# A minibinder against a Planctomycetota RNA 2'-phosphotransferase

A helical tryptophan was the landmark of this site on RNA 2'-phosphotransferase from Planctomycetota. Valines and a cysteine lay beside it, with arginines and lysines nearby. The binder was a 69-residue minibinder. All structures and binding changes here came from computation, and none was measured.

Target sequence: MVDSPVWLRDRPVYQPSGFRHGGVTTKVLVWVRLCRMNRRLTKISKYLSFILRHHPESIGLKLDAERWASVAELIEKANASGKSITLEQVQQVVAKNEHRIFSFSDDQARIRCT

Starting binder: DAAIHLHLREMQAVMDHVERDGMSADARMSLEMGMAIGEELARETGSPRLRRMLEKQLRDARAVRRKFQ

Folding the sequences together gives this model.
Amino acid sequence: MVDSPVWLRDRPVYQPSGFRHGGVTTKVLVWVRLCRMNRRLTKISKYLSFILRHHPESIGLKLDAERWASVAELIEKANASGKSITLEQVQQVVAKNEHRIFSFSDDQARIRCT
Amino acid sequence: DAAIHLHLREMQAVMDHVERDGMSADARMSLEMGMAIGEELARETGSPRLRRMLEKQLRDARAVRRKFQ
Repeated sequence: MVDSPVWLRDRPVYQPSGFRHGGVTTKVLVWVRLCRMNRRLTKISKYLSFILRHHPESIGLKLDAERWASVAELIEKANASGKSITLEQVQQVVAKNEHRIFSFSDDQARIRCT
Repeated sequence: DAAIHLHLREMQAVMDHVERDGMSADARMSLEMGMAIGEELARETGSPRLRRMLEKQLRDARAVRRKFQ
């Protein structure tokens, strides 16, 4: 048995009953957006791990002696090199952290990849 | 009917991702949610052609789920 995800149960939008385009249509649109977001977050995760583990210098990113980077600098330097990464996306990558490869500092201003 | 075509396209992308990269937790959730929605679409569509397409894709999705348990 698989429980519905919270996002599916908590759709708050009131819709006029006479012109509904179907509850299932809304489910499709939400699901497609989530699938595409997950694939984008996976690409961002791979990029961040590549930079933080192997090539911080390729975007001019500085790490401290314990390999922490400023989140703000990471985003700035990545976007200067042609990416379009937002703070929210970085937070989502770290929150998902499926293999526990990313850490935030306590104030979330710094990030490290193991 | 546009929703059904969108669903069919996205479910194929989910299955292709699983075949290429394996069954991550996110991929499993995407597949399971897509299957539940696909079943609902198949029940609700009045188009026999679209229902057959959805039912075939559901069979394919169940096979992927079994292969990558």

Binder helices 1 and 2 both met that tryptophan, target W31. Each design was made from, and compared with, the best so far, called the reference.

## The patch around target K27 and V28

With L6M and I37L, binding was expected to stay level with the reference, then the starting binder. Binder M6 kept the leucine's contacts with target V28 and V32 and added L29, while binder L37 added V28 to K27 and W31. These hydrophobic swaps broadened the packing without evident benefit.

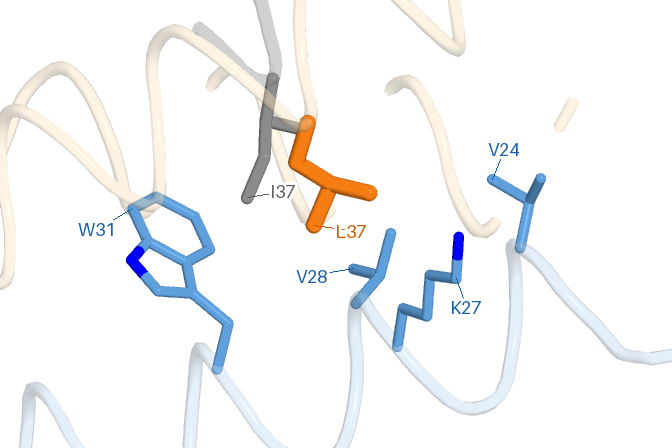
I37L beside target V24, K27, V28 and W31, with the old side chain gray, the new one orange and target residues blue. Dashes in these pictures mark polar contacts in a single prediction; a bond that most other predictions lack is treated as absent in the text.

The I37T and E44S design showed unchanged predicted binding. The smaller threonine left target K27 and W31 and rested on V28, suggesting that the isoleucine's contacts were dispensable. Binder position 44 only grazed target V24 with either side chain.

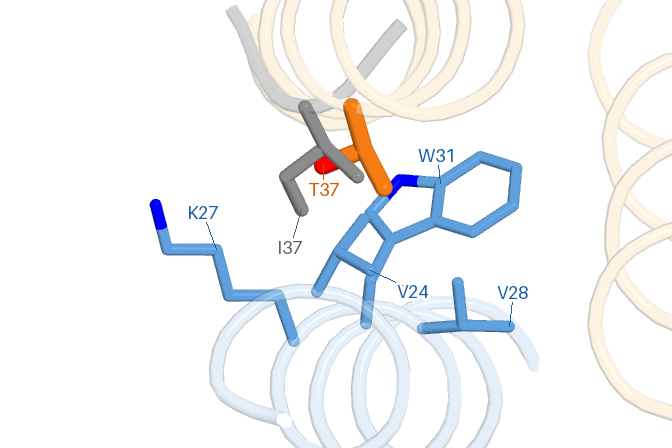
I37T with target V24, K27, V28 and W31.

The modelled outcome for E40W was a wash. Binder E40 had packed on target V24 and formed a salt bridge with K27. Tryptophan lay against both, so its packing may have offset the lost charge pair.

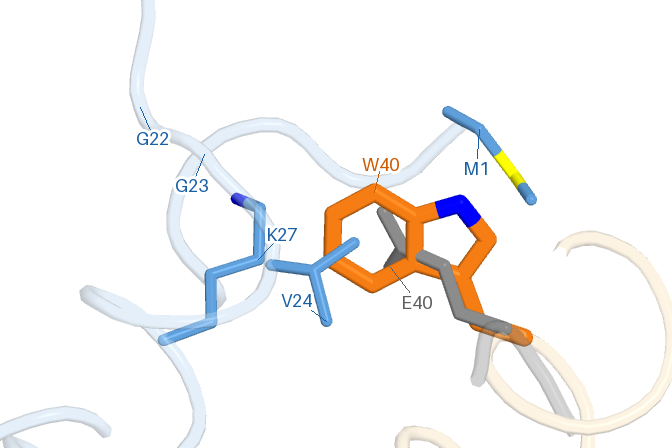
E40W near target G23, V24 and K27.

## The W31 face and its flanks

M11Y with D26W was probably neutral for predicted binding. Tyrosine packed on target W31 as methionine had, and binder V14 also reached that ring. Binder W26 stayed against target N38 and K96, giving up both a salt bridge to K96 and an unfavorable approach to E98, changes that may have cancelled.

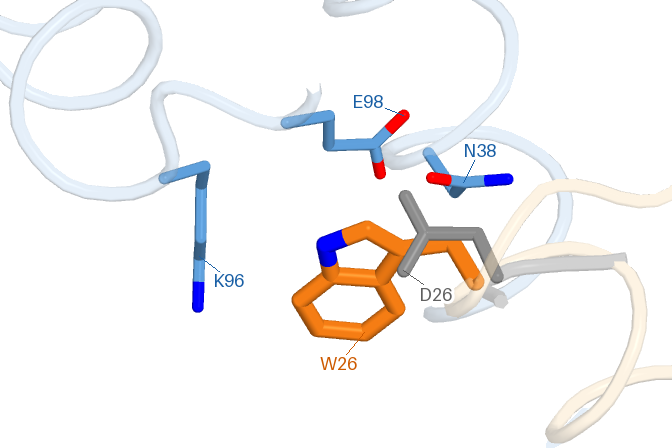
D26W with target N38, K96 and E98.

Once E10M and I37Q were introduced, binding was expected to fall far below the reference. Binder E10 had packed on target W31, V32 and C35 and formed salt bridges with R36 and R39, while binder I37 had covered K27 and W31. The variant could not be placed reliably, so its contacts were unknown. Losing the charge pairs was a plausible cause, though the glutamine may have contributed.

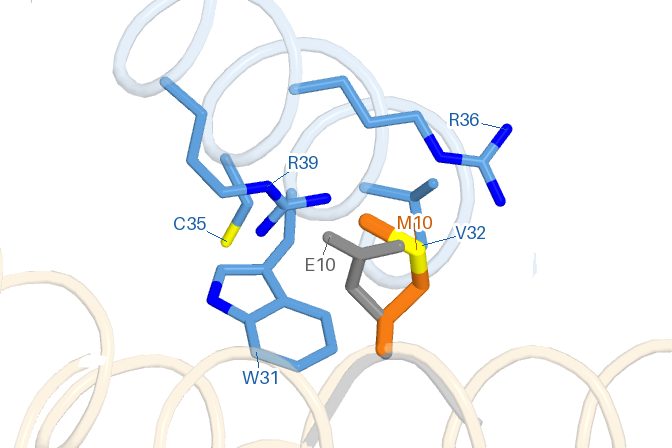
E10M, laid onto the earlier design's pose, with target W31, V32, C35, R36 and R39.

The A3K and E44D design showed much the same computed binding. Lysine kept the alanine's contact with target T25 and extended to L29, while aspartate, like glutamate, scarcely met V24. Both binder positions seemed peripheral.

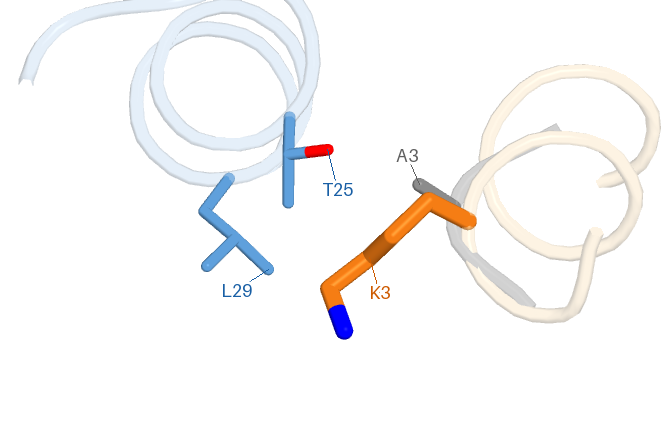
A3K beside target T25 and L29.

For E10A, the predicted outcome was a loss. Alanine retained target W31 but lost V32, C35 and the salt bridges to R36 and R39, and a new contact between binder V14 and W31 did not compensate. This lone substitution showed that the glutamate mattered, without separating its charge from its packing.

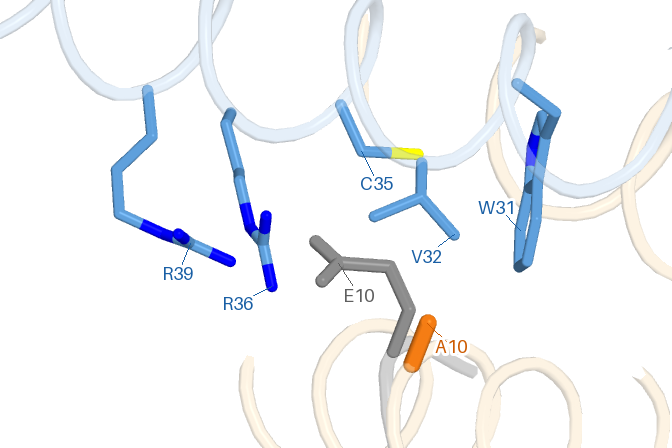
E10A with target W31, V32, C35, R36 and R39.

H7N probably made no difference in the model. Asparagine packed on target V28 and W31 just as histidine had, so the binder apparently needed no ring there.

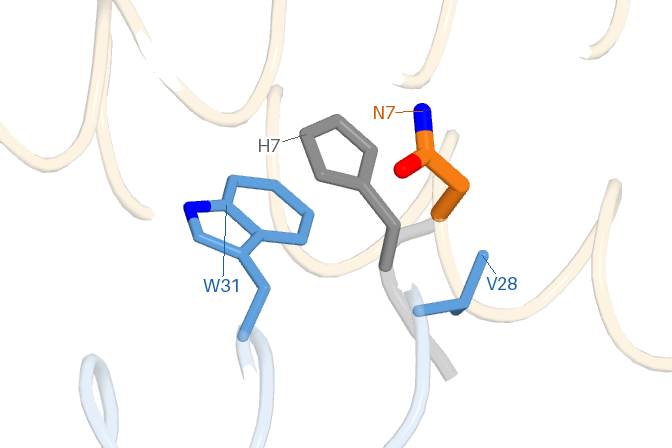
H7N against target V28 and W31.

## Helix 2 along target V24 and W31

With E40P, binding was expected to match the reference. Proline made no lasting target contact, so the packing on V24 and the salt bridge to K27 disappeared. Binder L41 also lost target V28, while binder M33 gained target L34. Since proline can also disturb a helix, this tolerance suggested that the interface depended little on position 40.

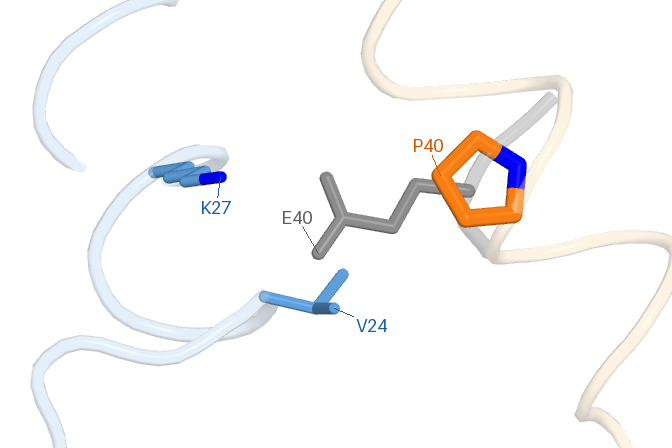
E40P near target V24 and K27.

The G34V and L41I design showed far poorer predicted binding and had no dependable pose. Binder G34 had just brushed target W31, and binder L41 had packed on V24 and V28. Valine may have crowded the space that glycine left beside the tryptophan, and both new side chains were beta-branched, which helices tend to disfavor. Neither substitution was tested alone.

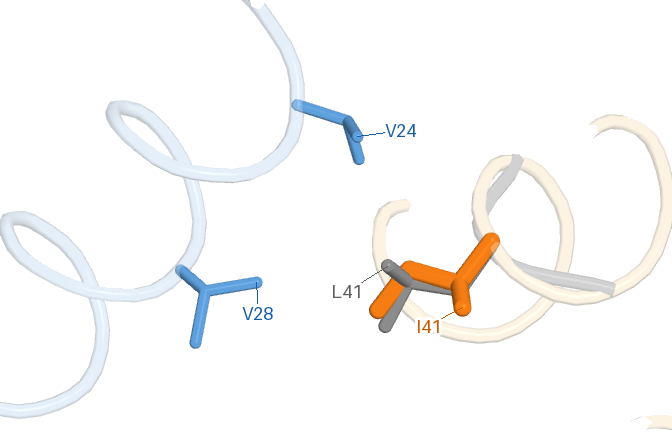
L41I, laid onto the earlier design's pose, with target V24 and V28.

## The polar side, from target R36 to E98

The computed outcome for M11Q with S24D was neither gain nor loss. Glutamine took over the methionine's packing on target W31, and binder M33 picked up target L34. In the binder's loop, S24 had hardly touched target E98, and aspartate put a like charge near it at no apparent net cost.

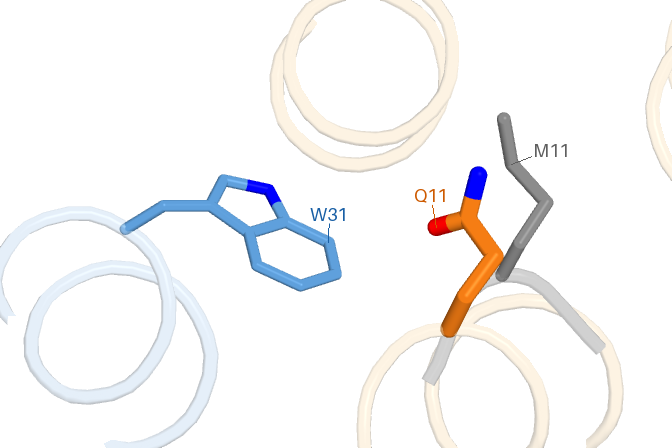
M11Q against target W31.

E10R probably made a worse binder, according to the prediction. Arginine preserved the packing on target W31, V32 and C35 but replaced the salt bridges with positive charge close to R36 and R39. This pointed to charge as a key contribution of binder E10.

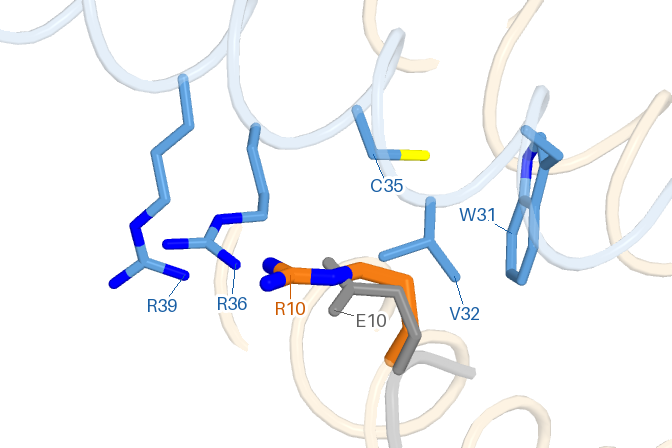
E10R with target W31, V32, C35, R36 and R39.

After D26E and G46R, binding was expected to hold steady. The longer glutamate kept target N38 and the K96 salt bridge, added packing on K96 and no longer sat close to E98. Binder position 46, in a loop, had no persistent target contact before or after. The starting binder remained the reference.

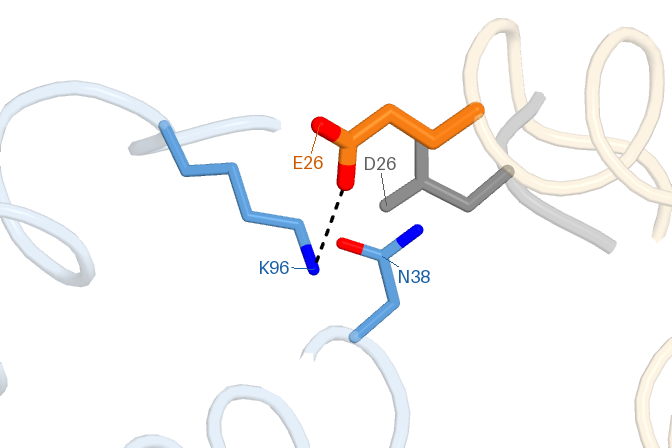
D26E beside target N38 and K96.

The A13K and H17F design showed better predicted binding and became the reference. Binder H17 had made no stable contact, whereas phenylalanine packed on target R39 and T42. Binder A13 had only skimmed R39, and lysine brought a like charge near R36. Binder M33 also gained target L34, as it had in some neutral designs. The phenylalanine was the likelier source of the gain, since an aromatic ring can lie well against arginine, but the substitutions were never separated.

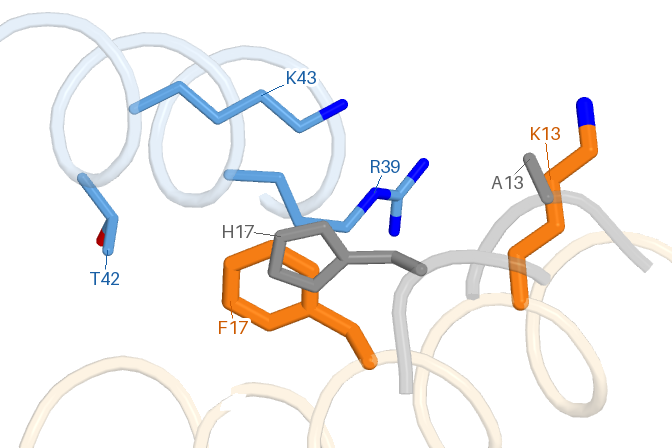
H17F and A13K with target R39, T42 and K43.

For E10S with S30N, the modelled outcome against this new reference was a loss. Serine at binder position 10 kept only target W31, losing V32, C35 and both arginines. Binder N30 retained the backbone hydrogen bond that S30 had made to W31, and added packing on C35 and a hydrogen bond to N38. Binder V14 gained W31, and K13 no longer lay close to R36. As with E10A, the missing glutamate probably dominated, hiding any effect of the asparagine.

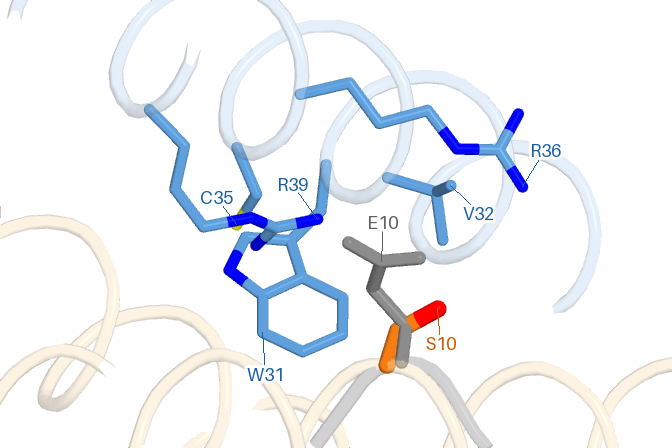
E10S with target W31, V32, C35, R36 and R39.

S30L was predicted to be a better binder and was carried forward. Leucine kept the backbone hydrogen bond to target W31 and added packing on L34, C35 and N38, apparently covering a largely nonpolar patch that serine was too small to fill. Binder K13 shifted from target R36 to pack on R39, still a like-charge pairing, and binder D26 moved from target N38 to P5. Here the gain belonged to a single substitution.

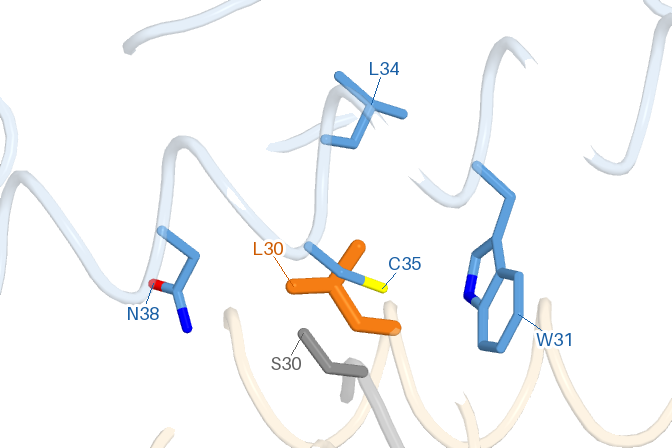
S30L with target W31, L34, C35 and N38.

## The whole interface

The best design carried A13K, H17F and S30L, and was predicted to bind far better than the starting binder.

Final binder: DAAIHLHLREMQKVMDFVERDGMSADARMLLEMGMAIGEELARETGSPRLRRMLEKQLRDARAVRRKFQ

Its confidently modelled interface also included a salt bridge from binder D21 to target K46, hydrogen bonds from binder S24 to target E98 and binder D26 to target W7, and packing of binder M29 on target S4 and P5.

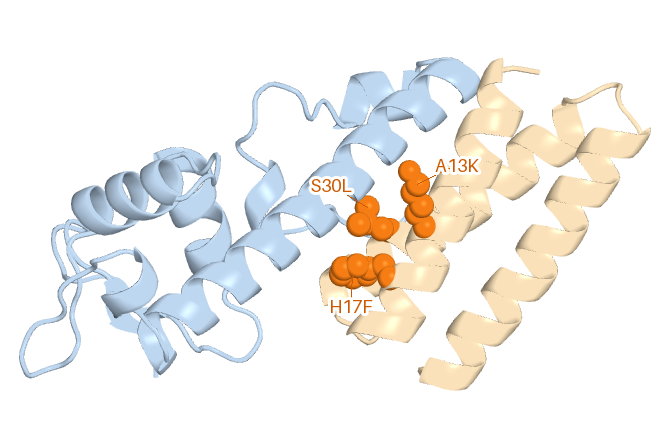
The final complex, with the target pale blue, the binder pale orange and side chains that differ from the start as orange spheres.

## What the target wanted

The predictions favored glutamate at binder position 10, packed on target W31, V32 and C35 and paired with R36 and R39. Every design that replaced it fared worse. They also favored a hydrophobic leucine at binder position 30, against target L34, C35 and N38, and phenylalanine at 17, against R39 and T42, although that was tested only alongside K13.

Binder positions 3, 6, 7, 11, 26, 37, 40 and 44 accepted other side chains with little predicted change, so extra contacts there were no guarantee of a gain. The predictions argued against a small or positive residue at position 10, against E10M with I37Q, and against G34V with L41I, leaving glycine at 34 and leucine at 41 as the safer choices.